# Nanobody edits against a Lactobacillus DUF3168 domain-containing protein

Target, the DUF3168 domain-containing protein: MIFADQKVYSALANNEKLTKAMADMQTNSTDEDMIFNFDIPEEYQGNKYAPIIRVNYIGNKYRSSDDDGAYTKPRVCVSLWTKTFSQGTKLLPIILDALKGIGFYRYADSHTKDPDTADQPNKQLYMFQLYVNGIIFEEEE

Starting nanobody, numbered sequentially: QVQLQESGGGLVQAGGSLRLSCAASGSIFRINAGGWYRQAPGKQREFVAISGEEFTDYAGSVKGRFTISRDNAKNTVYLQMNSLEPEDTAVYYCNVLSGRRFYWGQGTQVTVSA

Co-folded model of the target and the binder:
């Protein structure tokens, strides 16, 4: 069984172009990539760790089963927080290319100022959300 | 701390309608996404609907019958459920994304009788 959010997470976390671009934008040295599935750990919630990516599962649009096997059309959200808008516009194409490589395509997106820092102009982050879907066939063992 | 209060569930005849509400309280500056999930007895929780910043989307089983909406001034997410079927019977959960955090409601029961 393959979960769509794990598939998306792995494609991003293992993408060297992405992780290098994120590392080049960080102001503090860290050994960890700021790419997370589900929740961002509390110790990494701070603005100084941007750029930060979170992957979360939304749900299936379709569940289908036939004689050739079952498949789903899952929806996943990829959220990106950056210190500047320009950092976001540079990272998004890299993210989209990585997702295209595993058959996931954007069907909606948005960008806003991060509401968690709305009252803190010195710590303002930009938040970008990508909603993507793909097709996952159920596999044997 | 942020809390979600769901309301509007209950018992309804097949073909009827209900409107669910999910009001967020506490220190939310903005709902970035609001959604509804449901869980029938013995089944896994499943996606019903989502309202993002610039889009809405639905599970195929409810499209055309359910409408998600929200009032950002009231930090409230709604689910209008029309043409209800017995298969819609479930506990309905509200989910709100604000910034880097997800919030879940406690659930409200919807029961559709034949």
């Amino acid at each position: 069984m393959i979960f769509a959010d794990q598939k998306v997470y792995s494609a991003l976390a293992n993408n060297e172009k992405l992780t290098k671009a994120m590392a080049d934008m960080q102001t503090n040295s860290t050994d960890e990539d700021m790419i997370f599935n589900f929740d961002i750990p509390e110790e990494y919630q701070g603005n100084k760790y941007a750029p930060i990516i979170r992957v979360n599962y939304i749900g299936n649009k379709y569940r289908s089963s036939d004689d050739d096997g079952a498949y789903t059309k899952p929806r996943v959200c990829v959220s990106l927080w950056t210190k500047t808008f320009s950092q976001g516009t540079k990272l998004l194409p890299i993210i989209l290319d990585a997702l295209k490589g595993i058959g996931f395509y954007r069907y909606a997106d948005s960008h806003t100022k991060d509401p968690d820092t709305a009252d803190q102009p010195n710590k303002q982050l930009y938040m970008f959300q990508l909603y993507v879907n793909g097709i996952i066939f159920e596999e044997e063992e | 701390q942020v809390q979600l209060q769901e309301s509007g569930g209950g018992l309804v005849q097949a073909g009827g309608s209900l409107r669910l509400s999910c009001a967020a309280s506490g220190s939310i500056f903005r709902i970035n996404a609001g959604g509804w999930y449901r869980q029938a007895p013995g089944k896994q929780r499943e996606f019903v609907a989502i309202s993002g910043e610039e889009f809405t989307d639905y599970a195929g089983s409810v499209k055309g019958r359910f409408t998600i909406s929200r009032d950002n001034a009231k930090n409230t997410v709604y689910l209008q459920m029309n043409s209800l079927e017995p298969e819609d019977t479930a506990v309905y959960y509200c989910n709100v994304l604000s910034g880097r955090r997800f919030y879940w409601g406690q659930g409200t029961q919807v029961t559709v009788s034949a």

All structures here are computed, and every effect on binding is a prediction drawn from them rather than a measurement.

## 1. S98L

S98, in the nanobody's CDR3, only grazes target P115 and D116. The predicted grip of the S98L variant loosens sharply. No reliable pose emerges, perhaps because leucine is too bulky here, and the starting design remains the baseline.

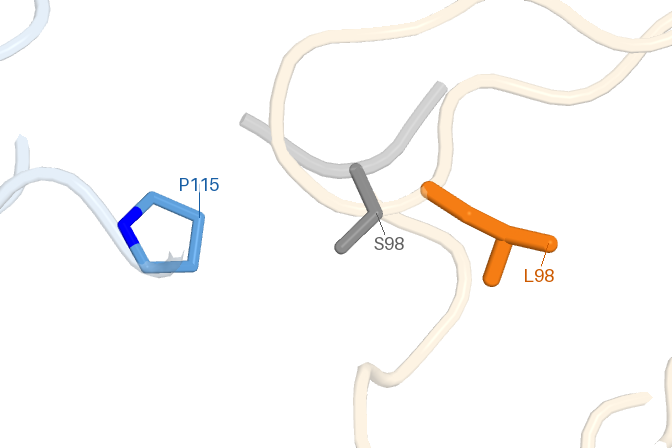
S98L with target P115, showing the old side chain in gray, the new one in orange and the target in blue. Only one of the repeated predictions is pictured each time, with dashes for its possible hydrogen bonds; a bond that most other predictions lack is treated as absent in the text.

## 2. F55V

CDR2 residue F55 lies against target Y107, A108 and Y131. The sequence containing F55V is predicted to bind far more loosely and is dropped. Its placement is uncertain, but valine probably cannot cover this tyrosine-rich patch as a ring does.

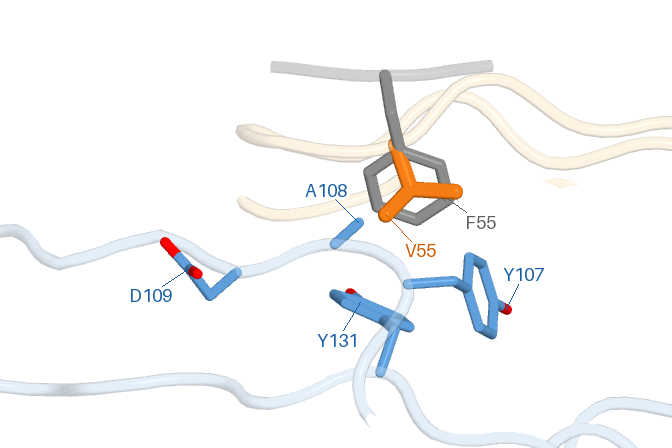
F55V, overlaid on the earlier design's pose, with target Y107, A108, D109 and Y131.

## 3. N32S

In CDR1, N32 contacts target P115 and M127. According to the prediction, the N32S variant binds much worse than the baseline, which stands. No dependable complex is obtained; serine may be too short to fill the space.

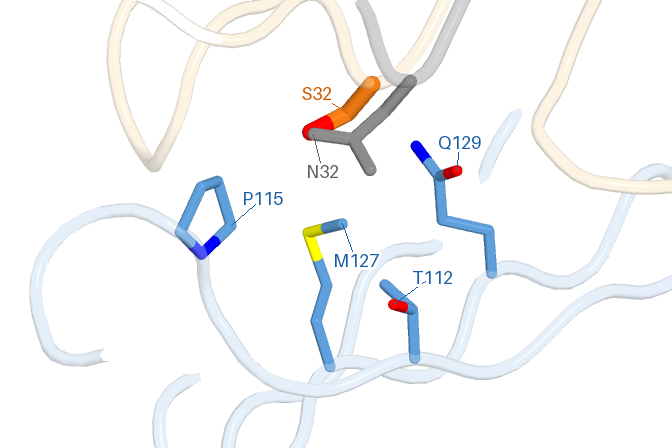
N32S with target T112, P115, M127 and Q129.

## 4. R100Y

CDR3 residue R100 rests on target I40 and W81 and forms salt bridges with D114 and D116. It hydrogen-bonds to target N47 and the Q45 backbone, and through its own backbone to R54 and D116. In the R100Y variant, the modeled interaction is greatly weakened, and the edit is discarded. Tyrosine gives up the charge pairing, but without a credible pose the cause remains open.

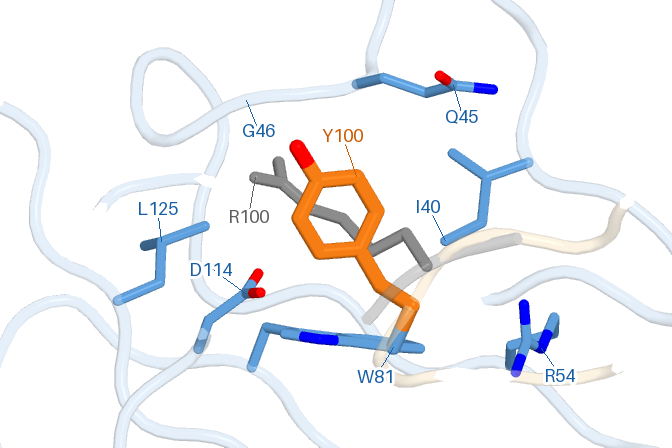
R100Y with target I40, Q45, R54, W81 and D114.

## 5. R100L

Leucine replaces the same arginine, which combines packing on target I40 and W81 with polar bonds. R100L likely disfavors complex formation strongly and is not kept. The pose is again unresolved; leucine may be too small to offset the lost bonds through packing.

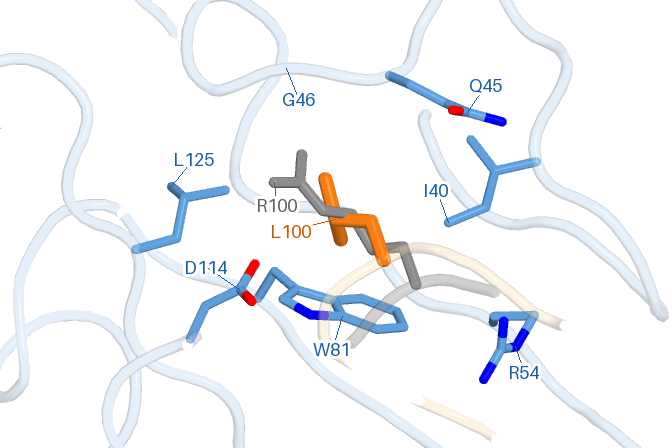
R100L with target I40, Q45, R54, W81 and D114.

## 6. D57E

D57 of CDR2 sits against target R75 in a salt bridge. The D57E interface is likely far worse than that of the baseline, which is retained. No trustworthy pose results. Since the charge is unchanged, the extra methylene may misplace the carboxylate.

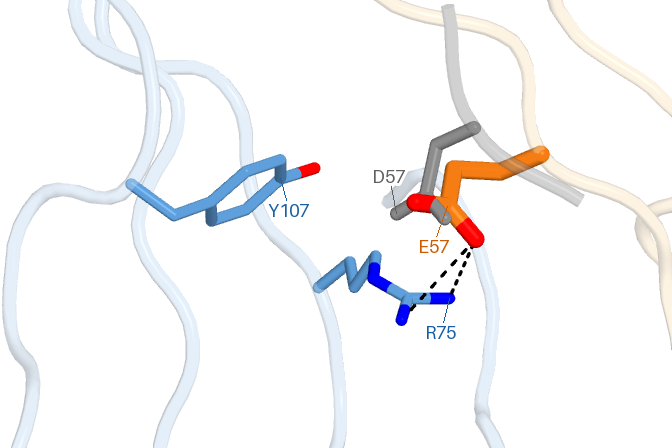
D57E with target R75 and Y107.

## 7. I50L

CDR2 residue I50 touches target I58. The predicted grip of the I50L variant tightens, making it the baseline. L50 keeps that contact and also reaches target Y131. Moving the branch outward along the side chain apparently fits this hydrophobic surface better.

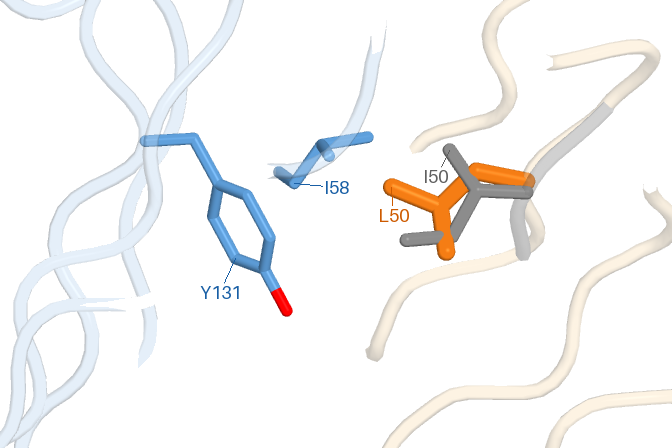
I50L with target I58 and Y131.

## 8. L97Q

L97, in CDR3, makes only marginal contact with target R54 and Q129. The sequence containing L97Q is predicted to bind more tightly, and the edit joins I50L in the baseline. Q97 hydrogen-bonds to target Q129, suggesting that an amide suits these polar neighbors better than a hydrocarbon.

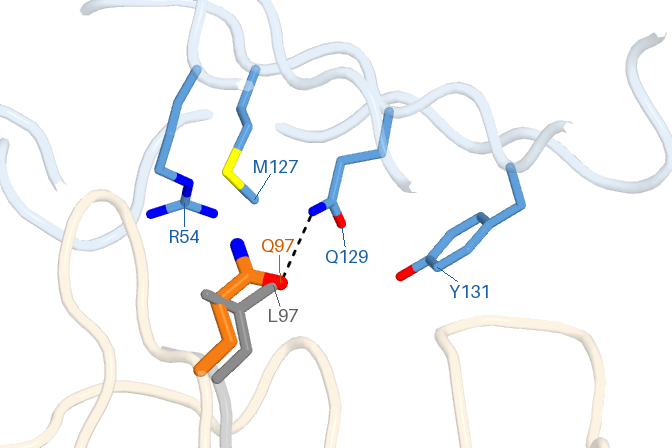
L97Q with target R54, M127, Q129 and Y131.

## 9. R100F

Binder R100 still packs on target I40 and W81 and pairs with D114 and D116. According to the prediction, the R100F variant binds better than the baseline and replaces it.

F100 loses the salt bridges but nestles among target I40, Q45, G46, I52, W81 and L125, keeping the backbone bond to R54. Binder Y58 also regains a backbone hydrogen bond to target R75. Broad packing by the ring plausibly outweighs the lost charge. Tyrosine was tested before I50L and L97Q, so its different outcome cannot be assigned to its hydroxyl alone.

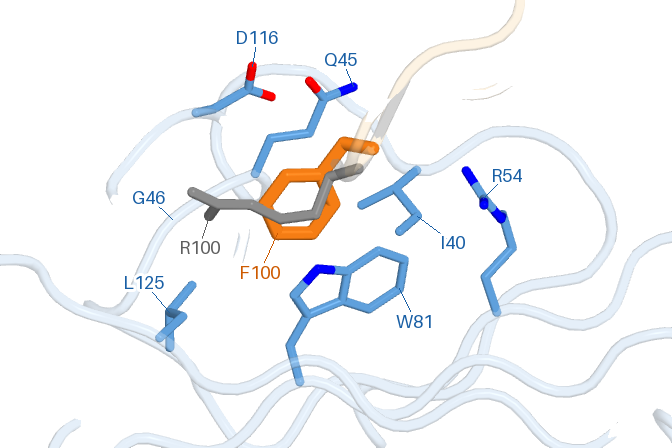
R100F with target I40, Q45, G46, W81 and L125.

## 10. F102I

CDR3 residue F102 leans on target R54 and N56. In the F102I variant, the modeled interaction is roughly preserved, and the baseline stays. I102 touches the same residues, so a ring seems unnecessary. Binder Q97 and the G99 backbone gain hydrogen bonds to target R54, while binder F47 and Y58 lose contacts with target R75.

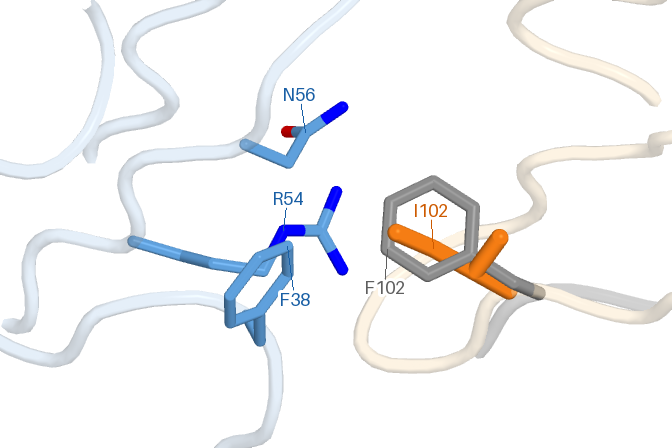
F102I with target F38, R54 and N56.

## 11. Y58R

The backbone of CDR2 residue Y58 hydrogen-bonds to target R75. Y58R likely leaves complex formation about unaffected and is not carried forward. R58 merely brushes target K61, and both the backbone bond and binder F47's packing on R75 disappear. These contacts appear dispensable.

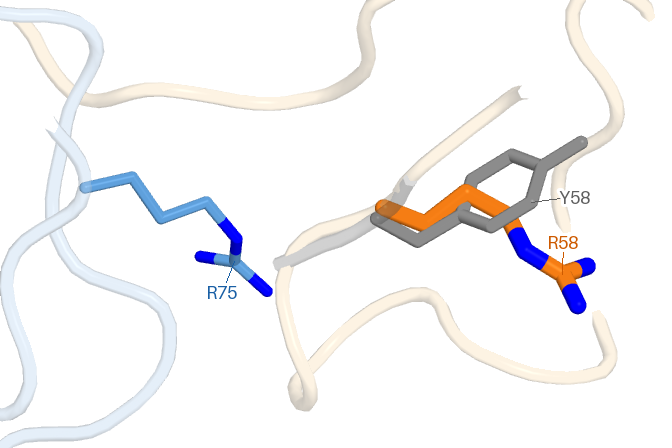
Y58R with target R75.

## 12. F100I

Binder F100 fills the pocket lined by target I40, Q45, G46, I52, W81 and L125. The F100I interface is likely much worse than that of the baseline, so phenylalanine stays. I100 no longer packs against G46, I52 or L125, and new hydrogen bonds from its backbone to target D116 and from binder N32 to target Q129 do not compensate. Hydrophobicity without enough reach seems insufficient.

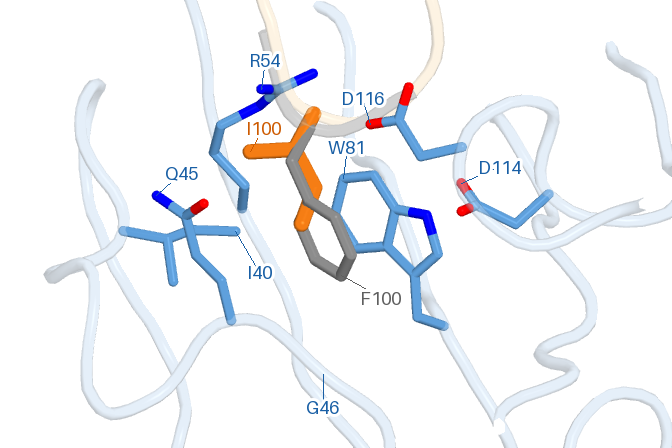
F100I with target I40, Q45, G46 and W81.

## 13. F100K

Lysine replaces the binder's F100 ring, which spans the pocket around target I40, I52 and W81. The predicted grip of the F100K variant neither tightens nor loosens appreciably, leaving the baseline unchanged.

K100 lies along target I40, Q45 and W81, hydrogen-bonds to the Q45 backbone and forms a salt bridge with D114. Elsewhere, binder E53 gains contact with target T112, while some contacts with target I58 and R75 lapse. As with arginine, a long cationic chain seems able to trade some packing for polar bonds.

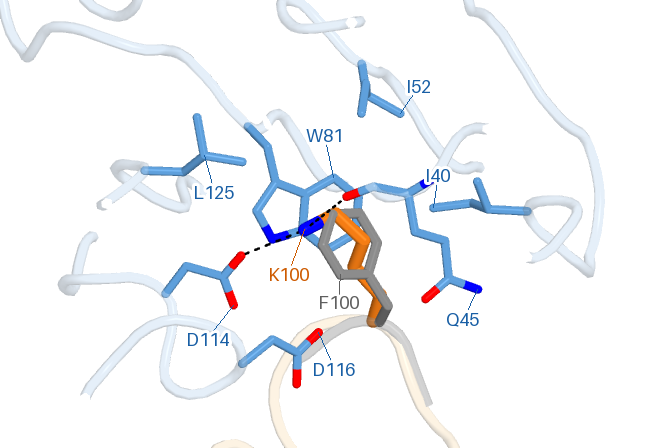
F100K with target I40, Q45, W81, D114 and D116.

## 14. G99E

G99 in CDR3 skims target R54, W81, D114, P115, D116 and M127. The sequence containing G99E is predicted to bind far more loosely and is set aside. E99 brings negative charge close to target D114 and D116, and binder F100 loses contact with target I52. Repulsion and crowding may both contribute.

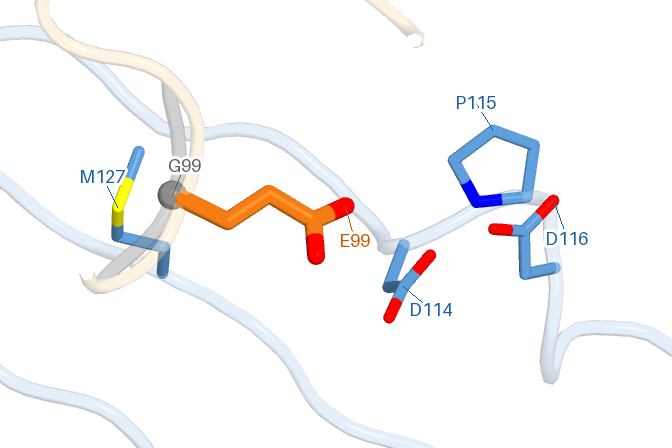
G99E with target D114, P115, D116 and M127.

## 15. N32S

This edit is repeated on the current baseline, where binder N32 rests on target M127. According to the prediction, the variant binds worse, though less drastically than in step 3, and N32 is kept. S32 scarcely reaches target P115, M127 or Q129, consistent with a side chain that is too short.

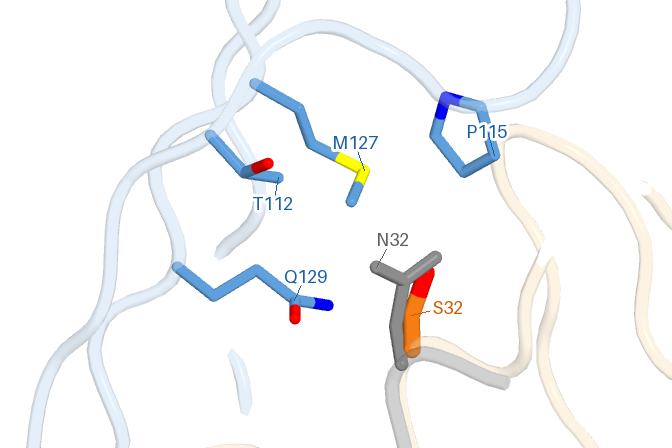
N32S with target T112, P115, M127 and Q129.

## 16. F100N

Asparagine replaces binder F100, whose contacts include target I40, I52, W81 and L125. In the F100N variant, the modeled interaction is severely weakened, and the baseline holds. N100 packs only against W81, although its backbone bonds to target R54 and D116 and binder E53 gains contact with target T112. A short, neutral amide apparently supplies neither the ring's coverage nor a salt bridge.

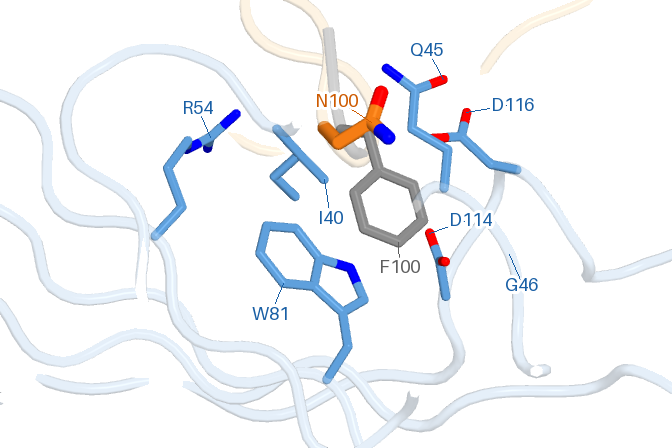
F100N with target I40, R54, W81 and D116.

## 17. R101G

CDR3 residue R101, initially salt-bridged to target E42, now only lightly touches E42, Q45 and R54. R101G likely disfavors complex formation strongly and is not adopted. G101 just grazes target R54, and binder F102 loses its packing there. The old contacts hardly explain so large an effect; glycine may make the loop too flexible.

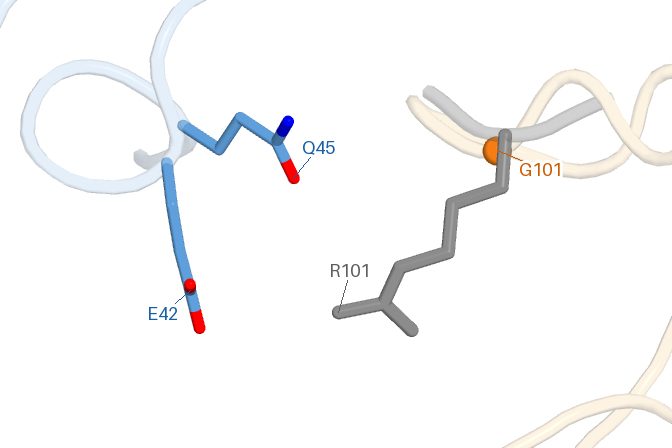
R101G with target E42 and Q45.

## Final design and target preferences

The best design carries I50L/L97Q/R100F. It has a confidently modeled interface and is predicted to bind far better than the starting nanobody.

Final sequence: QVQLQESGGGLVQAGGSLRLSCAASGSIFRINAGGWYRQAPGKQREFVALSGEEFTDYAGSVKGRFTISRDNAKNTVYLQMNSLEPEDTAVYYCNVQSGFRFYWGQGTQVTVSA

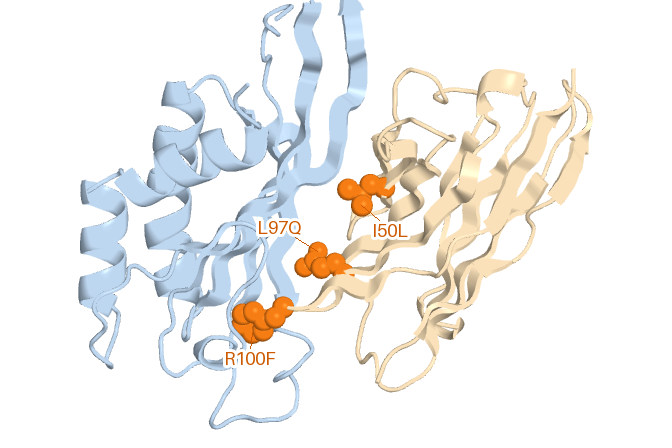
The whole final complex, with the target in pale blue, the binder in pale orange and side chains that differ from the start as orange spheres.

At binder position 100, the predictions favor phenylalanine filling the pocket around target I40, I52, W81 and L125, or about equally lysine reaching D114. Isoleucine and asparagine fare poorly there, as do leucine and tyrosine in the starting background. Target I58, Y107 and Y131 offer a hydrophobic surface suited to leucine at binder position 50 and an aromatic ring at 55. The favored polar partners are glutamine at 97 for target Q129 and aspartate at 57 for target R75.

Binder positions 58 and 102 tolerate the replacements tried. The predictions argue against shortening binder N32, enlarging S98 to leucine, lengthening D57, reducing R101 to glycine, or placing an acid at 99 beside target D114 and D116.